# Reshaping a nanobody against peptidyl-prolyl isomerase A

The surface covered by this nanobody was a hydrophobic pocket, built from strand and helix residues and rimmed by loops. It belonged to peptidyl-prolyl cis-trans isomerase A of *Escherichia coli* O157:H7.

Target sequence: AKGDPHVLLTTSAGNIELELDKQKAPVSVQNFVDYVNSGFYNNTTFHRVIPGFMIQGGGFTEQMQQKKPNPPIKNEADNGLRNTRGTIAMARTADKDSATSQFFINVADNAFLDHGQRDFGYAVFGKVVKGMDVADKISQVPTHDVGPYQNVPSKPVVILSAKVLP

Starting nanobody: DVQLVESGGGLVQPGGSLRLSCAASGRISSDNAMGWFRQAPGKEREFIGAIILSTGIAYYALSEKGRFTISRDNSKNTLYLQMNSLRPEDTAVYYCAAKVLTPRPESSRFDYWGQGTLVTVSS

Here is the predicted structure of the unmutated complex.
Amino acid sequence: AKGDPHVLLTTSAGNIELELDKQKAPVSVQNFVDYVNSGFYNNTTFHRVIPGFMIQGGGFTEQMQQKKPNPPIKNEADNGLRNTRGTIAMARTADKDSATSQFFINVADNAFLDHGQRDFGYAVFGKVVKGMDVADKISQVPTHDVGPYQNVPSKPVVILSAKVLP
Amino acid sequence: DVQLVESGGGLVQPGGSLRLSCAASGRISSDNAMGWFRQAPGKEREFIGAIILSTGIAYYALSEKGRFTISRDNSKNTLYLQMNSLRPEDTAVYYCAAKVLTPRPESSRFDYWGQGTLVTVSS
Repeated sequence: AKGDPHVLLTTSAGNIELELDKQKAPVSVQNFVDYVNSGFYNNTTFHRVIPGFMIQGGGFTEQMQQKKPNPPIKNEADNGLRNTRGTIAMARTADKDSATSQFFINVADNAFLDHGQRDFGYAVFGKVVKGMDVADKISQVPTHDVGPYQNVPSKPVVILSAKVLP
Repeated sequence: DVQLVESGGGLVQPGGSLRLSCAASGRISSDNAMGWFRQAPGKEREFIGAIILSTGIAYYALSEKGRFTISRDNSKNTLYLQMNSLRPEDTAVYYCAAKVLTPRPESSRFDYWGQGTLVTVSS
């Protein structure tokens, strides 16, 4: 729709295009777009991938160094958007208002992540409109452990660039 | 609470097959992953693989060579491990485990464990 930003993620595994729901998730969308426009996501990875669940990225370099993010944002998980296959949502710690740069793309319907299921939930702020096959492929790459981090792609899957489309 | 009880272990000859079961009771649901681990005497516990209960999709440790298959029976809350082409090195106590799925970066550990079932591969 007019006014909903589109973001192109150019990754080492192929391209993923997102449409972001500015009306239902204005804080999360603005936060994500700010990271995109500042170049923060460039050369970060999908550092945690689990087949049948999700792919998670936007916080770590391929050397597993965590980049320093902007301050956290409030959690918009109560916006009525559900964690269905193909949606993008903000990752966070146990504190519901701790999301910063990390996001995940659902590769399955994950209703247990929705507001009120287990906890306050994970804020969906958009969806994949092209490249869901790329997201699926990423979810299925071989993984290994890197120190305390599990499910790390053995060969890094790098977000080469992220860009808001005109 | 989740309770997990493994069964189906025993003595098997090299090259043989064995199917382990794990009966889950309590608050197990579609938001869980269930998995299999093993521990040989004097060795660290080793991840074999897990299954996402909501989707039925299994994934395996990088070291897994395709001899083992994880499946489940949702109507009975039962997880299976099919082991083929068994070798003496597969002798271990096999554990069923469960965890809640979450996109939090620190949540990688299985929280619930069975007591284990012994598999001995010997002629």

All structures and binding effects here were computed, not measured. Numbering runs sequentially along each chain, without an antibody scheme. Each step modified the parent sequence, meaning the best design so far.

## Step 1: Asp31Trp + Pro103Lys + Arg104Trp

Put simply, these swaps made predicted binding far weaker. In the parent, CDR1's Asp31 formed a salt bridge with target Arg118. In CDR3, Pro103 sat against the target's pocket residues Phe104, Leu113 and Tyr122, while Arg104 met target Thr93 and Ala94. The variant could not be placed reliably. Burying lysine's charge may have hurt, but no swap was isolated.

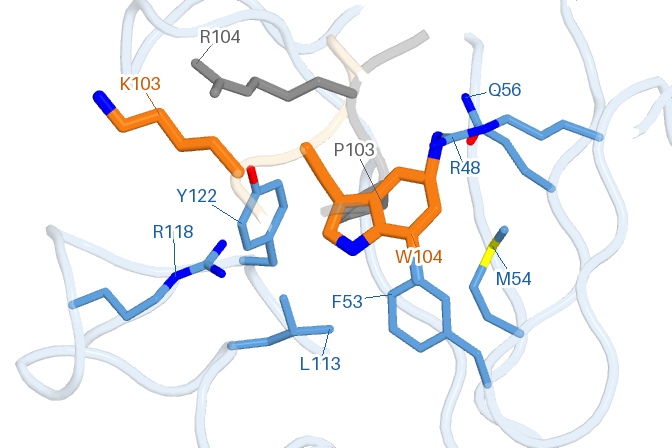
Arg104Trp and Pro103Lys near target Arg48, Leu113 and Tyr122, with old side chains gray, new ones orange and target residues blue. Dashes in these pictures mark polar contacts in a single prediction; the text follows the consensus of the predictions, so the two can differ.

## Step 2: Leu101Val

Leu101Val was tried, and modelled binding dropped steeply. The CDR3 leucine had rested on target Phe53 and Phe112, its backbone hydrogen-bonding to Arg118. Valine gave no dependable binding position, perhaps because this shorter, beta-branched residue could not span both aromatic rings.

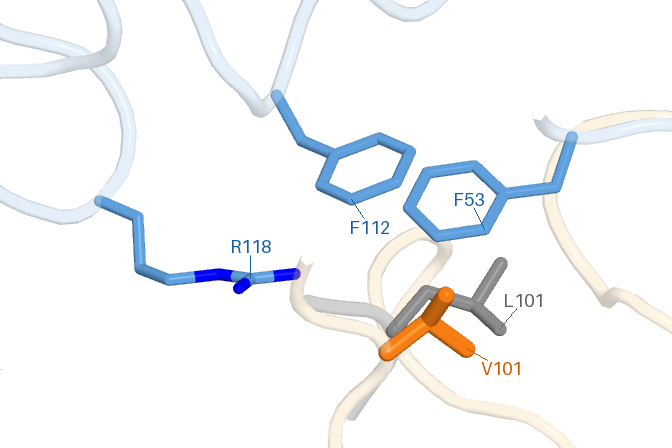
Leu101Val beside target Phe53, Phe112 and Arg118.

## Step 3: Arg104Ser

In this binder, Arg104Ser boosted predicted binding and was kept. Arginine's contacts with target Thr93 and Ala94 gave way to a hydrogen bond from serine's backbone to target Gln56. Binder Pro103 lost its own bond to Gln56, and binder Val100 its packing against target Arg118. The smaller side chain may have let CDR3 settle more comfortably.

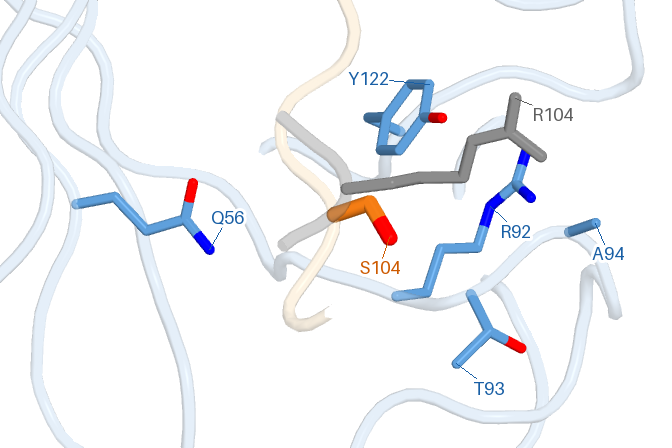
Arg104Ser near target Gln56, Thr93 and Ala94.

## Step 4: Tyr59His + Pro103Ile + Ser107Met

Against the parent sequence, this trio tied in predicted binding and was set aside. CDR2's His59 still met target Ile50 and Pro51, adding a hydrogen bond to Asn151. Ile103 extended proline's pocket contacts to target Phe53, Met54, Gln56 and Ala91, and Met107 reached beyond target Pro148 to Tyr149 and Gln150. Binder Thr102 lost its hydrogen bond to target Tyr122. Broader contact brought no evident benefit.

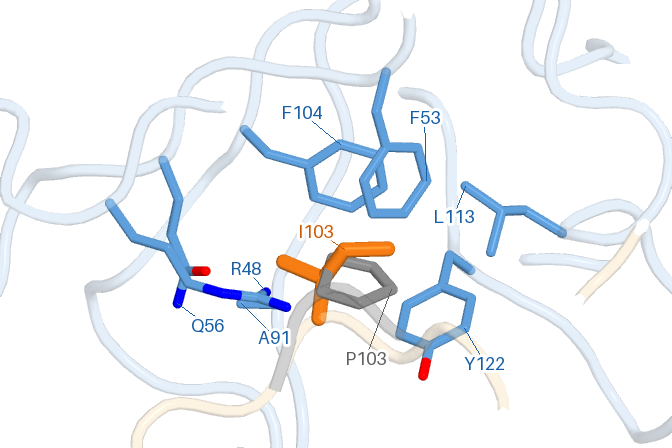
Pro103Ile among target Phe53, Phe104, Leu113 and Tyr122.

## Step 5: Ser107Pro

When Ser107Pro was introduced, the modelled complex was tighter, and the swap was retained. This CDR3 position now met target Tyr149 as well as Pro148, although binder Leu62 lost contact with target Pro142 and binder Thr102 its bond to target Tyr122. Methionine had also reached Tyr149 in step 4, so proline's advantage may have come from stiffening the loop.

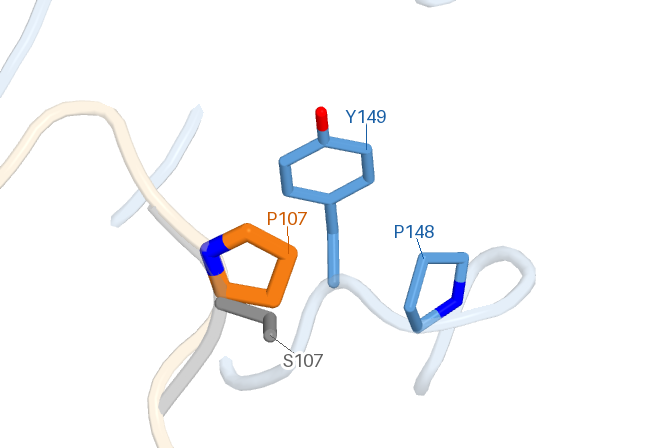
Ser107Pro beside target Pro148 and Tyr149.

## Step 6: Ile52Val + Thr102Ser + Pro105Thr

With these swaps, the binder was predicted to grip slightly better, and it became the parent sequence. In CDR2, Val52 only grazed target Ile50, against which isoleucine had packed. Ser102 kept the backbone hydrogen bond to target Arg48 and added a bond to Arg118. Thr105 still met target Ala91 and Arg92 but exchanged Thr93 for Gln102. It also bonded backbone to backbone with Arg92, possibly using the amide hydrogen that proline lacks. No single swap could be credited.

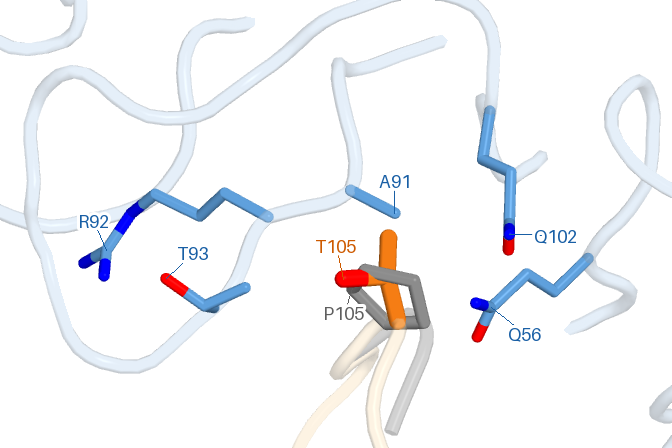
Pro105Thr near target Ala91, Arg92, Thr93 and Gln102.

## Step 7: Ser30Asp

Put simply, Ser30Asp left predicted binding much as before, and the parent stood. Both residues merely brushed target Phe112, suggesting that this CDR1 position was peripheral.

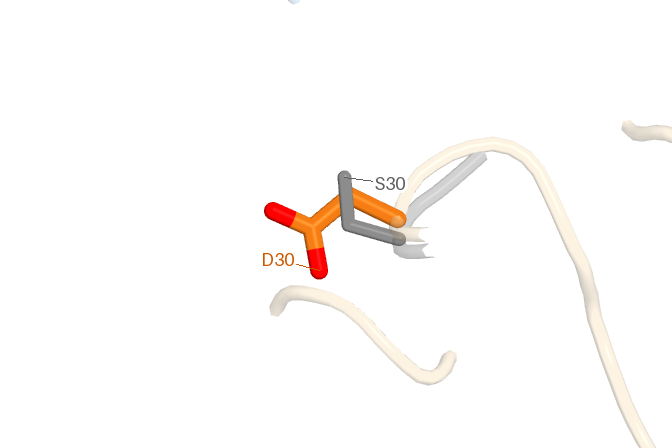
Ser30Asp, with no target residue near enough to draw.

## Step 8: Ser30Asp + Ile57Val + Phe110Trp

This combination was tried; modelled binding rose slightly, and all three swaps were carried forward. Val57 preserved isoleucine's contacts with target Pro51 and Gly52. Like their predecessors, Asp30 and Trp110 only skimmed target Phe112 and Gln150, respectively. The backbone of binder Ser108 gained a hydrogen bond to Gln150, so the benefit may have been indirect.

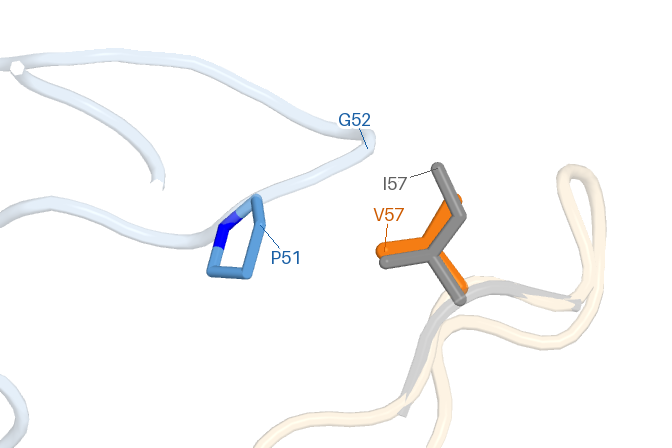
Ile57Val beside target Pro51 and Gly52.

## Step 9: Val100Ile + Thr105Ala + Ser108Val

In this binder, these CDR3 swaps hardly altered predicted binding and were dropped. Ile100 pressed on target Arg118, which valine had only grazed. Ala105 lost target Ala91 and Gln102 but kept the backbone bond with Arg92, as Val108 did with target Gln150. Binder Ser102 switched its hydrogen bond from target Arg118 to Tyr122. Gains and losses may have cancelled.

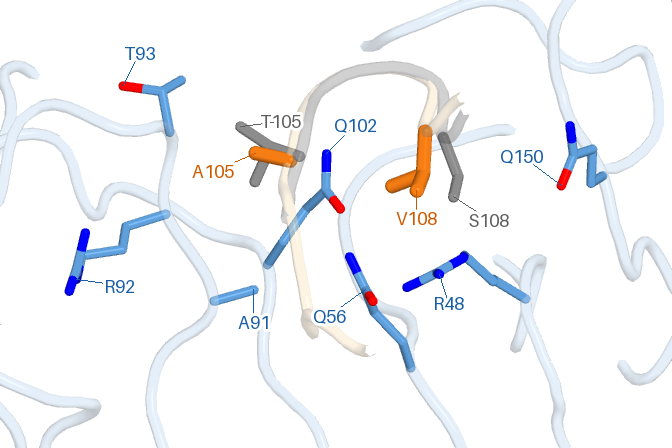
Thr105Ala and Ser108Val near target Ala91, Arg92, Gln102 and Gln150.

## Step 10: Asp31Ile + Thr105Tyr + Ser108Asn

Between this variant and the parent sequence, predicted binding heavily favored the parent. Ile31 gave up the salt bridge to target Arg118 and the contact with Phe112, while Asn108 lost the bond to target Gln150. CDR2 also loosened from target Pro51 and Gly52. Tyr105 added hydrogen bonds to target Ala91, Thr100 and Gln102, evidently without compensating. The missing salt bridge was a plausible but unproven cause.

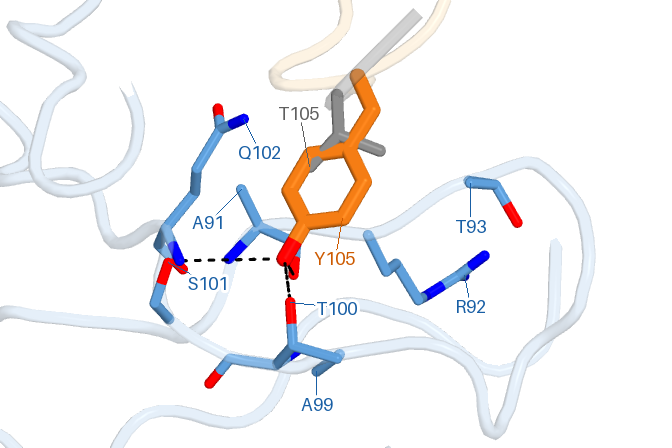
Thr105Tyr among target Ala91, Arg92, Thr100 and Gln102.

## Step 11: Ser29Gly + Glu106Arg + Ser108Val

When these swaps were introduced, the modelled complex was about as tight, and the parent stayed. Binder position 29 made no lasting contact either way. Arg106 lay against target Thr93 as glutamate had, suggesting that charge mattered little there. Val108 preserved the bond to target Gln150, which came from the binder's backbone.

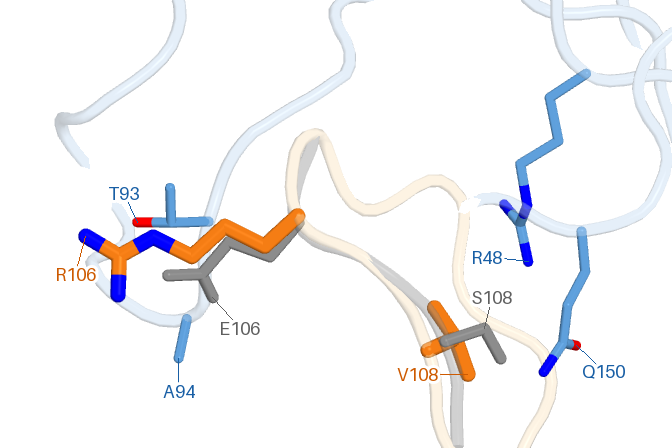
Ser108Val and Glu106Arg near target Thr93, Ala94 and Gln150.

## Step 12: Pro103Trp + Thr105Tyr + Glu106His

With these swaps, the binder's predicted grip was far worse. The original residues had occupied the pocket and followed the target loop from Ala91 to Thr93, but the variant found no convincing placement. Three aromatic side chains so close together may have overcrowded the site.

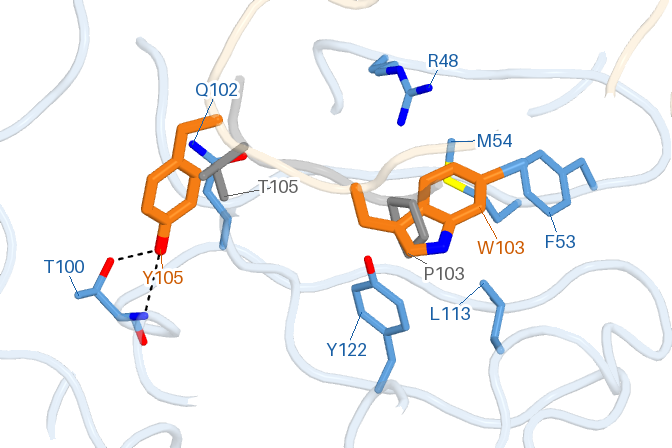
Pro103Trp and Thr105Tyr near target Phe53, Gln102, Leu113 and Tyr122.

## Step 13: Thr105Pro

Put simply, Thr105Pro left the binder sticking about as tightly in the model, and threonine stayed. Proline met target Arg92 and Thr93, giving up Ala91, Gln102 and the backbone bond with Arg92. Binder Pro103 now bonded to that backbone instead, possibly compensating. This reversal cautioned against crediting threonine alone for step 6.

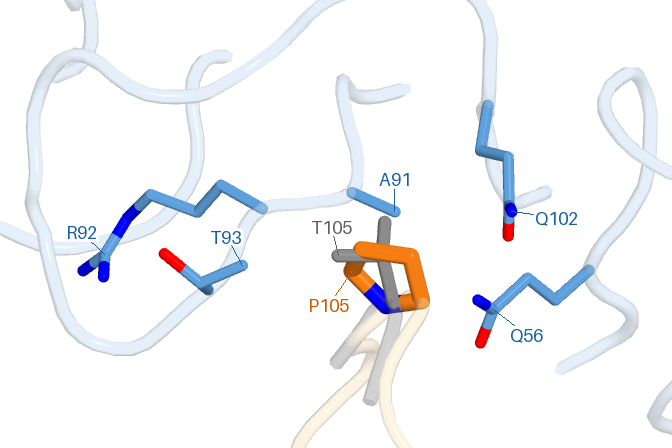
Thr105Pro near target Ala91, Arg92, Thr93 and Gln102.

## Step 14: Thr55Arg + Val57Phe + Pro103Ile

These swaps were tried, and modelled binding fell sharply, leaving no trustworthy arrangement of the complex. Binder Thr55 had hydrogen-bonded to the backbone of target Gly52, while Val57 lay against target Pro51 and Gly52. Because Ile103 was tolerated in step 4, albeit in another background, suspicion fell on the bulkier CDR2 residues.

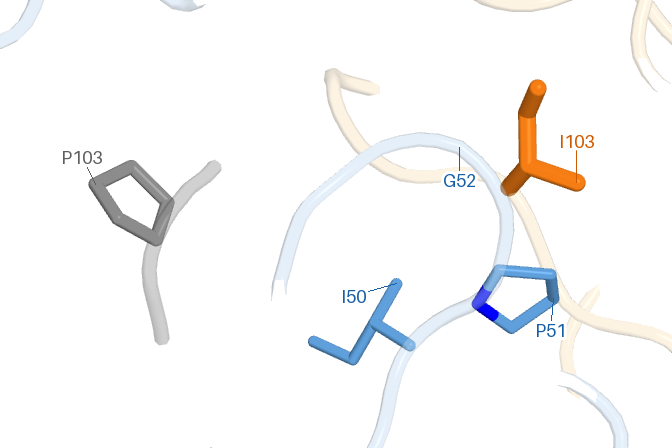
Pro103Ile, with the old binder overlaid on the new pose and target Ile50, Pro51 and Gly52 drawn.

## Step 15: Ala58Ile + Pro103Phe + Trp110Thr

In this binder, these swaps greatly reduced predicted binding. Phe103 added target Phe53, Met54 and Gln56 to proline's contacts, and Thr110 hydrogen-bonded to target Gln150, while Ile58 lost alanine's faint touch on target Pro51. The nanobody shifted, however, separating its Asp31 from target Phe112 and its Thr55 from target Gly52. A large ring in the pocket may have dislodged the flanking loops.

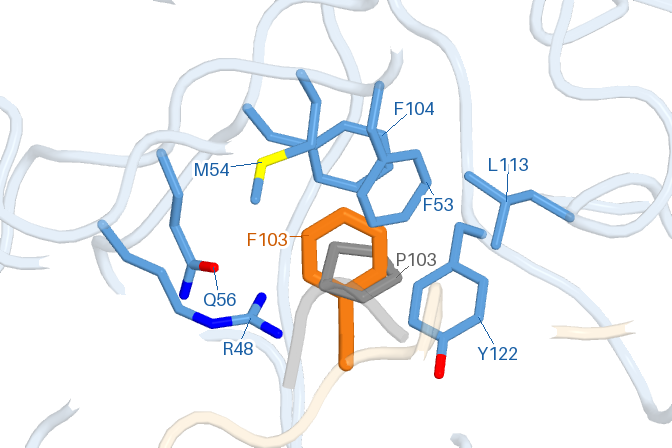
Pro103Phe among target Phe53, Met54, Phe104, Leu113 and Tyr122.

## The resulting design

The best design came from step 8 and was predicted to bind far better than the start, with a confidently modelled interface. It carried Ser30Asp + Ile52Val + Ile57Val + Thr102Ser + Arg104Ser + Pro105Thr + Ser107Pro + Phe110Trp.

Final sequence: DVQLVESGGGLVQPGGSLRLSCAASGRISDDNAMGWFRQAPGKEREFIGAIVLSTGVAYYALSEKGRFTISRDNSKNTLYLQMNSLRPEDTAVYYCAAKVLSPSTEPSRWDYWGQGTLVTVSS

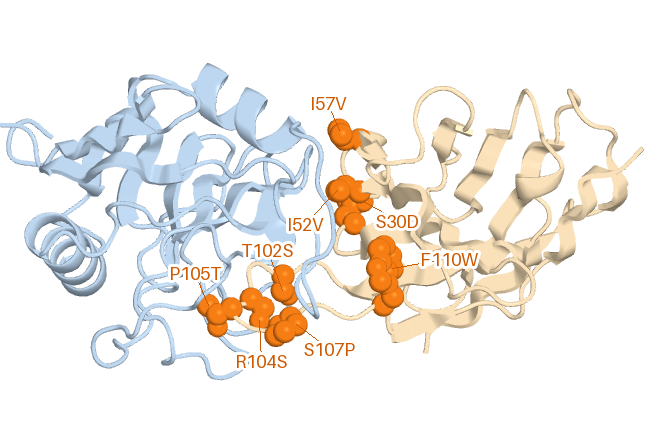
The final complex, with the target pale blue, the binder pale orange and changed side chains as orange spheres.

## What the target favored

The predictions favored a CDR3 with leucine at 101 against target Phe53 and Phe112, and a modest nonpolar residue such as proline at 103 in the pocket. The clearest gains came from a small serine at binder position 104, near target Gln56, and proline at 107, against target Pro148 and Tyr149.

On the flanks, favored designs kept the acidic Asp31 paired with target Arg118, and compact residues at binder positions 55 and 57 along target Pro51 and Gly52. Binder positions 29, 30, 105, 106 and 108 tolerated some variation. The predictions argued against shortening Leu101 and, less certainly because the swaps came in groups, against removing Asp31, enlarging 55 and 57, or placing charged or aromatic side chains at 103.